The target is the Peptidase C51 domain of Staphylococcus aureus N-acetylmuramoyl-L-alanine amidase Sle1.

Target sequence: ASATTTNRGYNTPVFSHQNLYTWGQCTYHVFNRRAEIGKGISTYWWNANNWDNAAAADGYTIDNRPTVGSIAQTDVGYYGHVMFVERVNNDGSILVSEMNYSAAPGILTYRTVPAYQVNNYRYIH

Starting minibinder: MKMLKDKSKYANYKEIYVYLDENTSVSEMVETIDDIKYLHPGAKVTMRVDKETMSKKERKEVRRRVKEIGAKFLKIEKKKNYWEIEAEL

Predicted structure:
């Protein structure tokens, strides 16, 4: 993998792996979406609740501040959950895209995370 | 920076569901539909907006602007506790 510094000084290593996450899961969606914007991630981070630790080990910057293209991650739920930040709104809320949260696996949904909940997540840049 | 890298992958999604909160503006509703049209051409969007009210002026503006971005079908319907917007893109 090659490391690339992004806007605002984030460390964003870039991987060119094939997607081995289970089809239709939140991890599967976020992997594809990151690859689509040129910020491909590792296919070996396992369940969503491990993504923050695995990404840190791979050198990614992780904090509580959302940016467009970052991964919102939480340990809440049996396997945790990840979603892709599509837009950061002026009121501090974000629009995320995800699978296997609002609807069944494989169904792509978009959802607003209200501003008062945004800091409940870690963001992988 | 949004890059056009693989629109064909996202073109496989024919039904898109969107959940927007009570603070959503008309511009946010329209911008979201426009972004989805770009990412998922030809999809049907079902958008739930958690607002108790949406004025006649706001509904007219949504219809006008969604038509301007090229939607083929548009329905705006009040449900018990939210508004549902359906658009074919």
């Amino acid at each position: 993998a090659s490391a690339t510094t992004t806007n605002r000084g984030y460390n964003t290593p870039v991987f060119s792996h094939q997607n081995l996450y289970t089809w239709g899961q939140c991890t599967y969606h976020v992997f594809n979406r990151r690859a689509e914007i040129g910020k491909g991630i590792s296919t070996y981070w396992w369940n969503a609740n491990n993504w923050d630790n695995a990404a840190a080990a791979d050198g990614y910057t992780i904090d509580n501040r959302p940016t467009v293209g970052s991964i919102a991650q939480t340990d809440v739920g049996y396997y945790g959950h990840v979603m892709f930040v599509e837009r950061v709104n002026n009121d501090g809320s974000i629009l995320v895209s995800e699978m296997n949260y609002s609807a069944a696996p494989g169904i792509l949904t978009y959802r607003t995370v209200p501003a008062y909940q945004v800091n409940n997540y870690r963001y992988i840049h | 920076m949004k890059m056009l890298k693989d629109k064909s992958k996202y073109a496989n999604y024919k039904e898109i569901y969107v959940y927007l909160d009570e603070n959503t503006s008309v511009s946010e509703m329209v911008e979201t539909i426009d972004d989805i049209k770009y990412l998922h051409p030809g999809a049907k969007v079902t958008m739930r907006v958690d607002k108790e009210t949406m004025s006649k002026k706001e509904r007219k503006e949504v219809r006008r602007r969604v038509k301007e971005i090229g939607a083929k079908f548009l329905k705006i319907e009040k449900k018990k506790n939210y508004w549902e917007i359906e658009a074919e893109l």

All structures here, and the binding verdicts drawn from them, are computed rather than measured.

Does Y10D hurt binding? No, it is predicted to help slightly. The binder's loop tyrosine rests against target R33, E36 and L108, whereas the aspartate makes a backbone hydrogen bond with target W23. The binder also shifts, and its Y17 pairs with target L108's backbone, so the gain may come from repositioning. This mutant becomes the baseline.

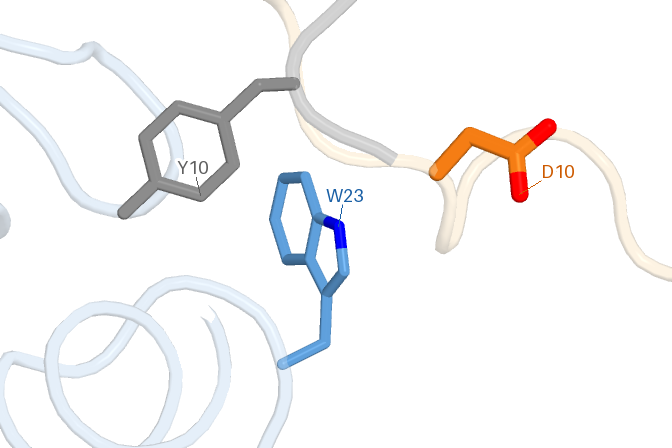
Y10D near target W23, with the old side chain gray, the new one orange and target residues blue. Throughout, dashed lines are the polar contacts of just the one model drawn; some don't hold up in repeat predictions, and the text doesn't count them.

Should you expect M1N to leave binding intact, or change it? Leave it intact, the prediction says. Neither residue keeps a lasting hold on the target from the binder's N-terminus. The baseline stays.

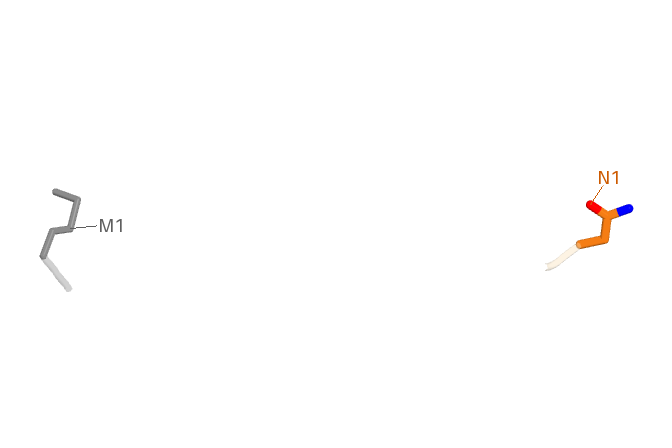
M1N, with no target residue near enough to draw.

Is D6P with S8K something you'd regret ordering? No, predicted binding improves slightly. Both loop positions, previously unengaged, now meet target E36: proline leans against it, and lysine bonds to it backbone to backbone. The binder shifts, bringing its M3 onto target E86 and Y110. Neither mutation can be credited alone, and both join the baseline.

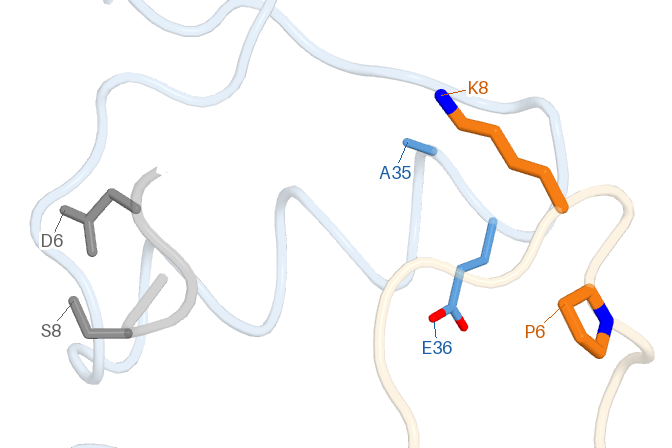
D6P and S8K beside target A35 and E36.

Is I16K affinity-enhancing, affinity-reducing or neutral? Strongly affinity-reducing, as modelled. Isoleucine on the binder's first strand lies against target L108 and Y110; lysine keeps neither contact, and the binder moves. A charge probably suits this hydrophobic patch poorly. I16 stays.

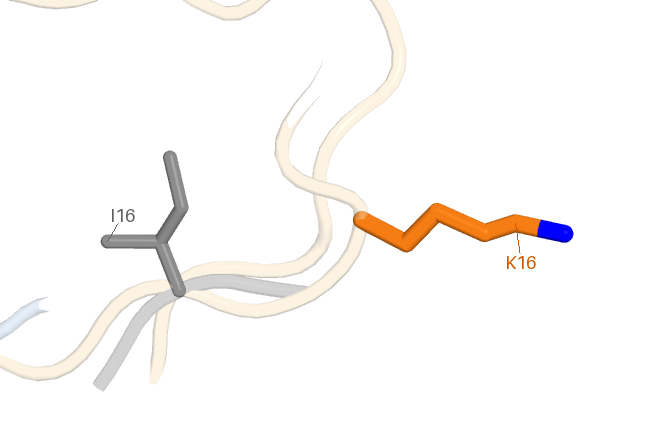
I16K, with no target residue close enough to show.

Does the E28D, D50K mutant hold the target as well as before? No, it is predicted to hold less well. The binder's first helix loses its salt bridge from E28 to target R87, which the shorter aspartate only grazes. Loop position 50 has no stable contact either way. Shorter reach may matter, but the mutations are not separated, and neither is kept.

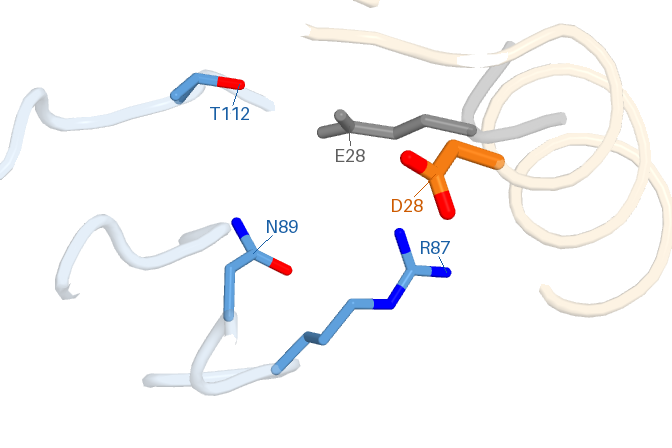
E28D with target R87, N89 and T112.

Does L39E hurt binding? Yes, predicted binding weakens. This first-helix leucine only brushes target R33 and Y110. Glutamate forms a salt bridge with R33 but also approaches the target's acidic E36, and the binder shifts. Repulsion may outweigh the new attraction, and L39 stays.

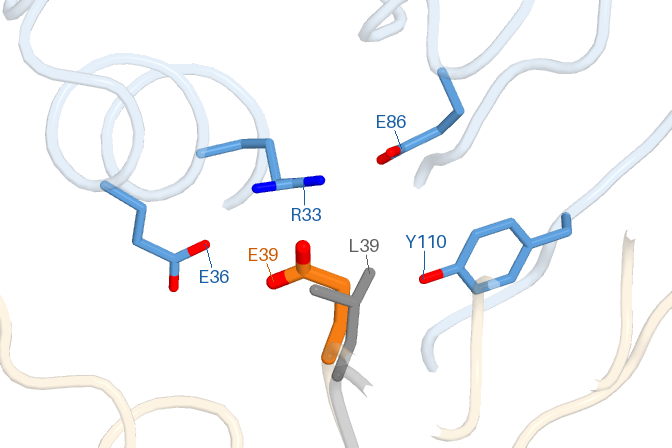
L39E among target R33, E36, E86 and Y110.

Would K8V leave binding intact, or change it? Change it for the worse, by prediction. The loop's backbone bond to target E36 fades to a glancing contact, and binder L4 loses its bond to target R33. Beta-branched valine may alter the loop's shape. The baseline keeps lysine.

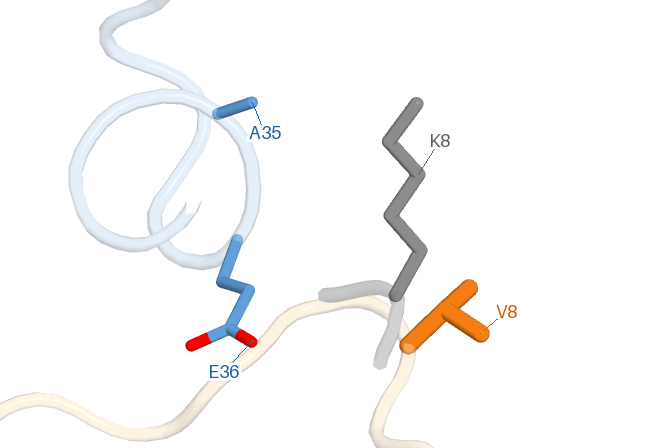
K8V beside target A35 and E36.

Would you regret ordering Y17I? Not really; predicted binding is about the same. Like tyrosine, isoleucine touches target I107 and pairs its backbone with target L108 and Y110, so the ring seems dispensable on this strand. Binder E28 loses its salt bridge without evident cost. The baseline is unchanged.

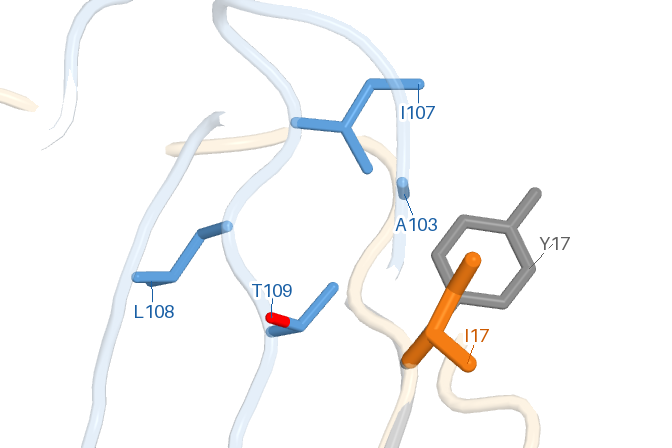
Y17I with target I107, L108 and T109.

How would you classify K9Y: affinity-enhancing, affinity-reducing or neutral? Affinity-reducing, as computed. The loop lysine skims target E36, while tyrosine settles against target W23. Meanwhile binder M3 leaves target E86 and Y110, so the new contact may come at the N-terminus's expense. K9 stays.

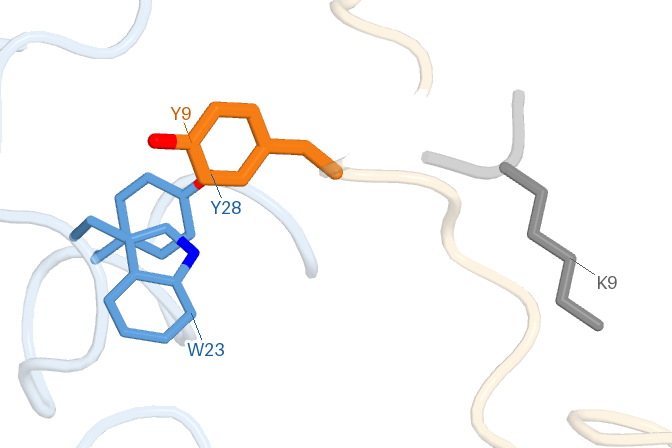
K9Y near target W23 and Y28.

Does the Y17L mutant hold on as well as the baseline? No, its predicted hold is weaker. Leucine keeps the backbone pairing and the contact with target I107, and adds target T109. These local contacts do not explain the decline. The mutation is dropped.

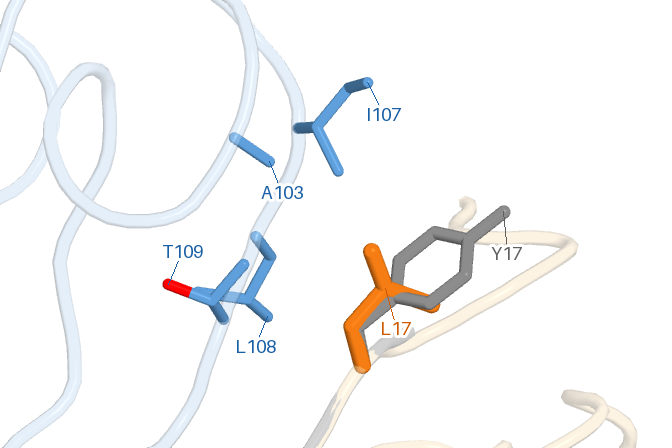
Y17L with target I107, L108 and T109.

Do Y13A and L20H together hurt binding? Yes, severely, in the prediction. Alanine gives up the loop tyrosine's contacts with target M99 and L108, and binder I16 and Y17 also let go of L108. On the strand, histidine hydrogen-bonds to target T112, which leucine hardly reaches. Losing the ring is the likelier cause, though it is not tested alone. Neither mutation is kept.

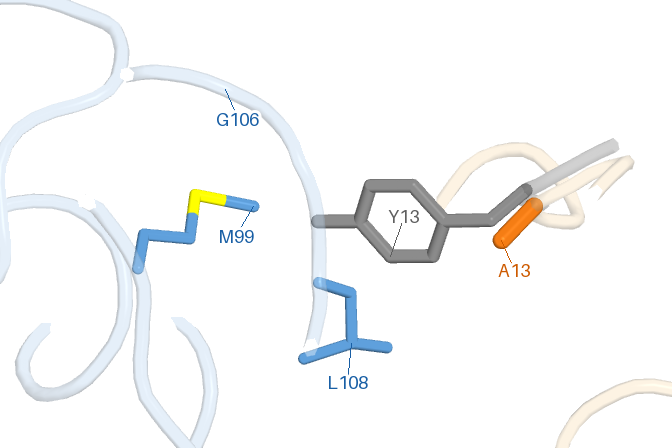
Y13A facing target M99, G106 and L108.

Should you expect D10Y to leave binding intact, or change it? Change it for the better, as modelled. In the current baseline, aspartate sits near the like charge of target E36. Tyrosine removes that repulsion, lies along target N32, A35 and E36, and makes a backbone hydrogen bond with E36. Binder D35 also gains a salt bridge to target R87. This reverses the first mutation, suggesting that the preferred residue depends on the surrounding loop, which now carries P6 and K8. Y10 joins the baseline.

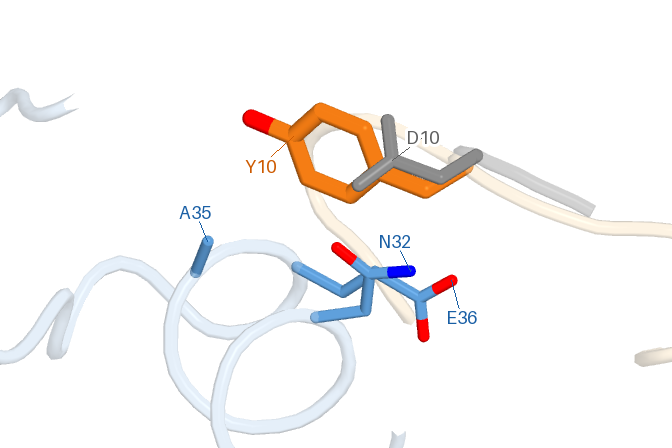
D10Y beside target N32, A35 and E36.

Is I16V with Y17V an order you'd regret? Not really; expected binding hardly changes. V16 keeps target Y110 but loses L108, and V17 loses target I107 but retains its backbone bonds. Smaller hydrophobic residues seem adequate while the strand stays paired. The baseline stands.

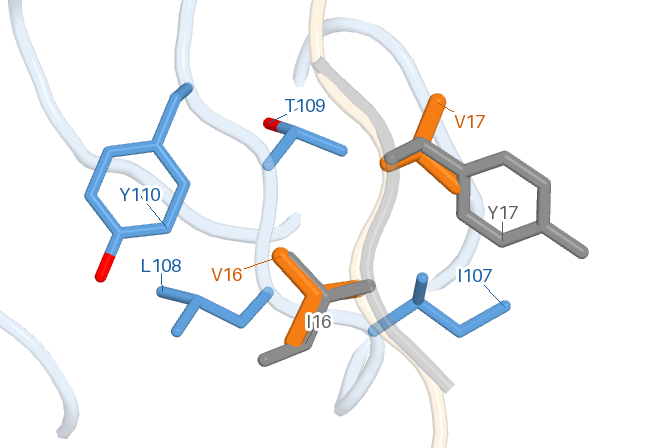
I16V and Y17V along target I107, L108, T109 and Y110.

Is M3V with H40Q affinity-enhancing, affinity-reducing or neutral? Probably affinity-reducing, by prediction. Valine keeps methionine's contact with target E86 but not Y110. In another loop, glutamine stays against target L108 and adds a hydrogen bond to Y110. Binder Y17 loses its backbone bond to L108, which may contribute, but neither mutation can be singled out. Both are set aside.

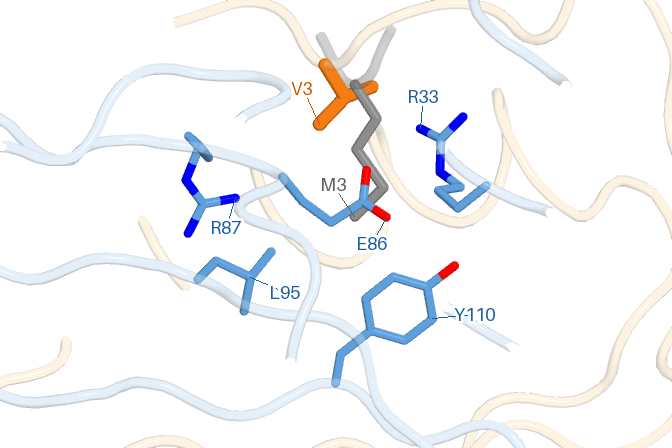
M3V near target E86, R87 and Y110.

Does the Y17E mutant still hold the target as well? Yes, about as well, as computed. Glutamate preserves the contact with target I107 and the pairing with target L108 and Y110, again suggesting that this position works mainly through its backbone. The baseline keeps tyrosine.

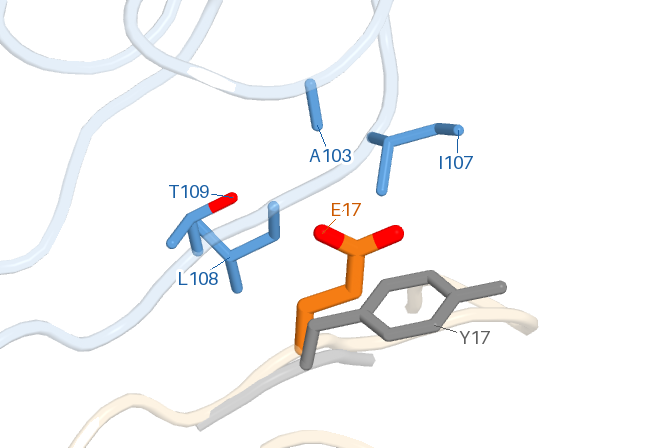
Y17E with target I107, L108 and T109.

Does L4Q hurt binding? Yes, it is predicted to. Both loop residues sit against target I37 and V68 and make a backbone bond with target R33. Glutamine even adds a hydrogen bond to V68's backbone, but that probably fails to repay placing a polar amide among hydrophobic neighbours. L4 stays.

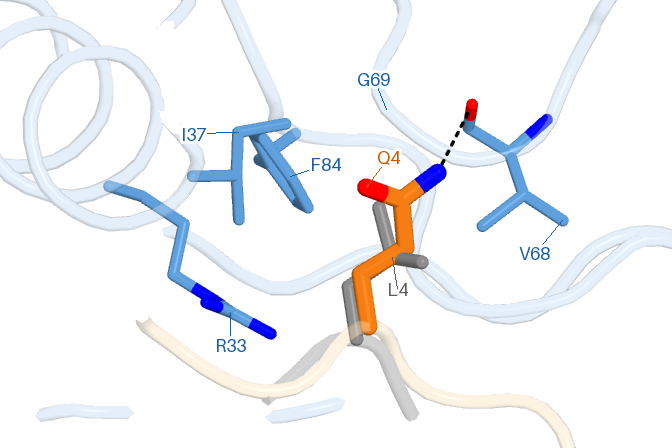
L4Q among target R33, I37, V68 and F84.

Would Y13T with T32D leave binding intact, or change it? Change it, much for the worse, in the prediction. T13 still touches target L108 but loses M99, and binder I16 and Y17 again release L108. On the helix, D32 turns a hydrogen bond with target R87 into a salt bridge. The parallel with the Y13A mutant points to the missing ring, without isolating it. Neither mutation is kept.

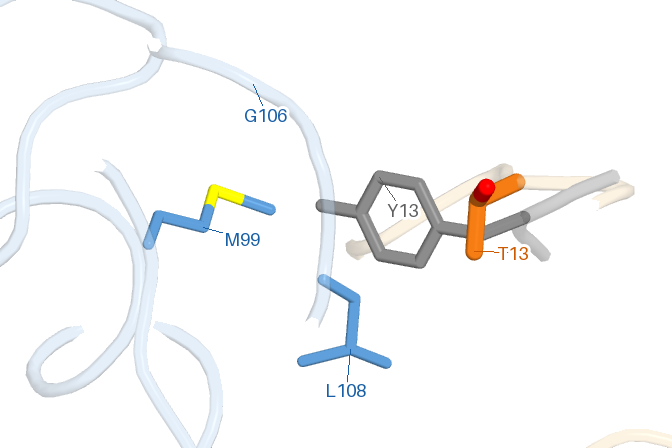
Y13T facing target M99, G106 and L108.

Would you regret ordering P6V with K8V? Likely so; predicted binding gets worse. Both valines preserve their predecessors' contacts with target E36, but binder L4 loses its backbone bond to target R33, as with K8V alone. An altered loop shape could explain both mutants. The baseline stays.

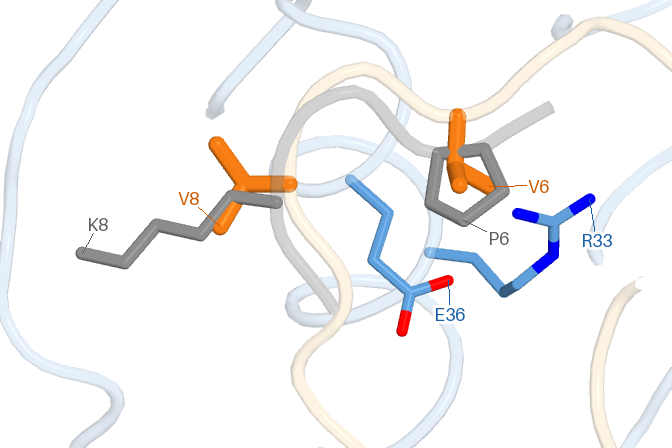
P6V and K8V near target R33 and E36.

The best design carries D6P and S8K, with the original Y10 restored, and is predicted to bind far better than the start.

Final sequence: MKMLKPKKKYANYKEIYVYLDENTSVSEMVETIDDIKYLHPGAKVTMRVDKETMSKKERKEVRRRVKEIGAKFLKIEKKKNYWEIEAEL

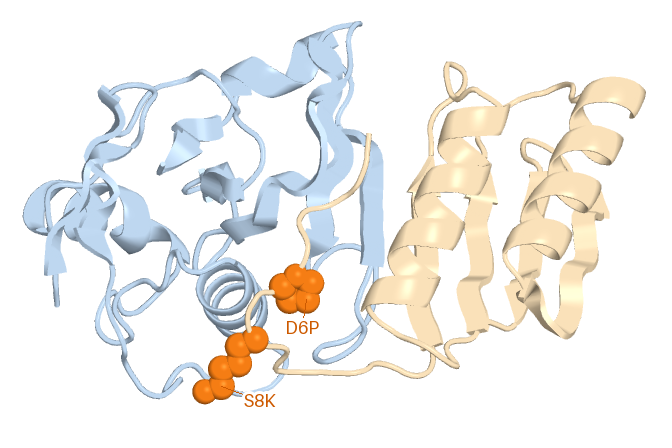
The final complex, with the target pale blue, the binder pale orange, and the changed side chains P6 and K8 as orange spheres.

The predictions favor a binder strand whose positions 17 and 19 pair with the backbone of target L108, Y110 and T112. Position 16 should be hydrophobic, isoleucine or valine, to cover Y110 alongside binder V18 and I36. Position 17 accepts varied side chains, although leucine fares worse. A large aromatic at 13 appears important for covering target M99 and L108.

They also favor an N-terminal loop fitted around target E36, with proline at 6, lysine at 8 and, in that setting, tyrosine at 10. Hydrophobic L4 meets target I37 and V68, while the helix offers polar T32 and acidic D35 to target R87. They disfavor lysine at 16, glutamine at 4, valine at 8, tyrosine at 9 and acidic side chains close to target E36, even when such a change adds a hydrogen bond or salt bridge.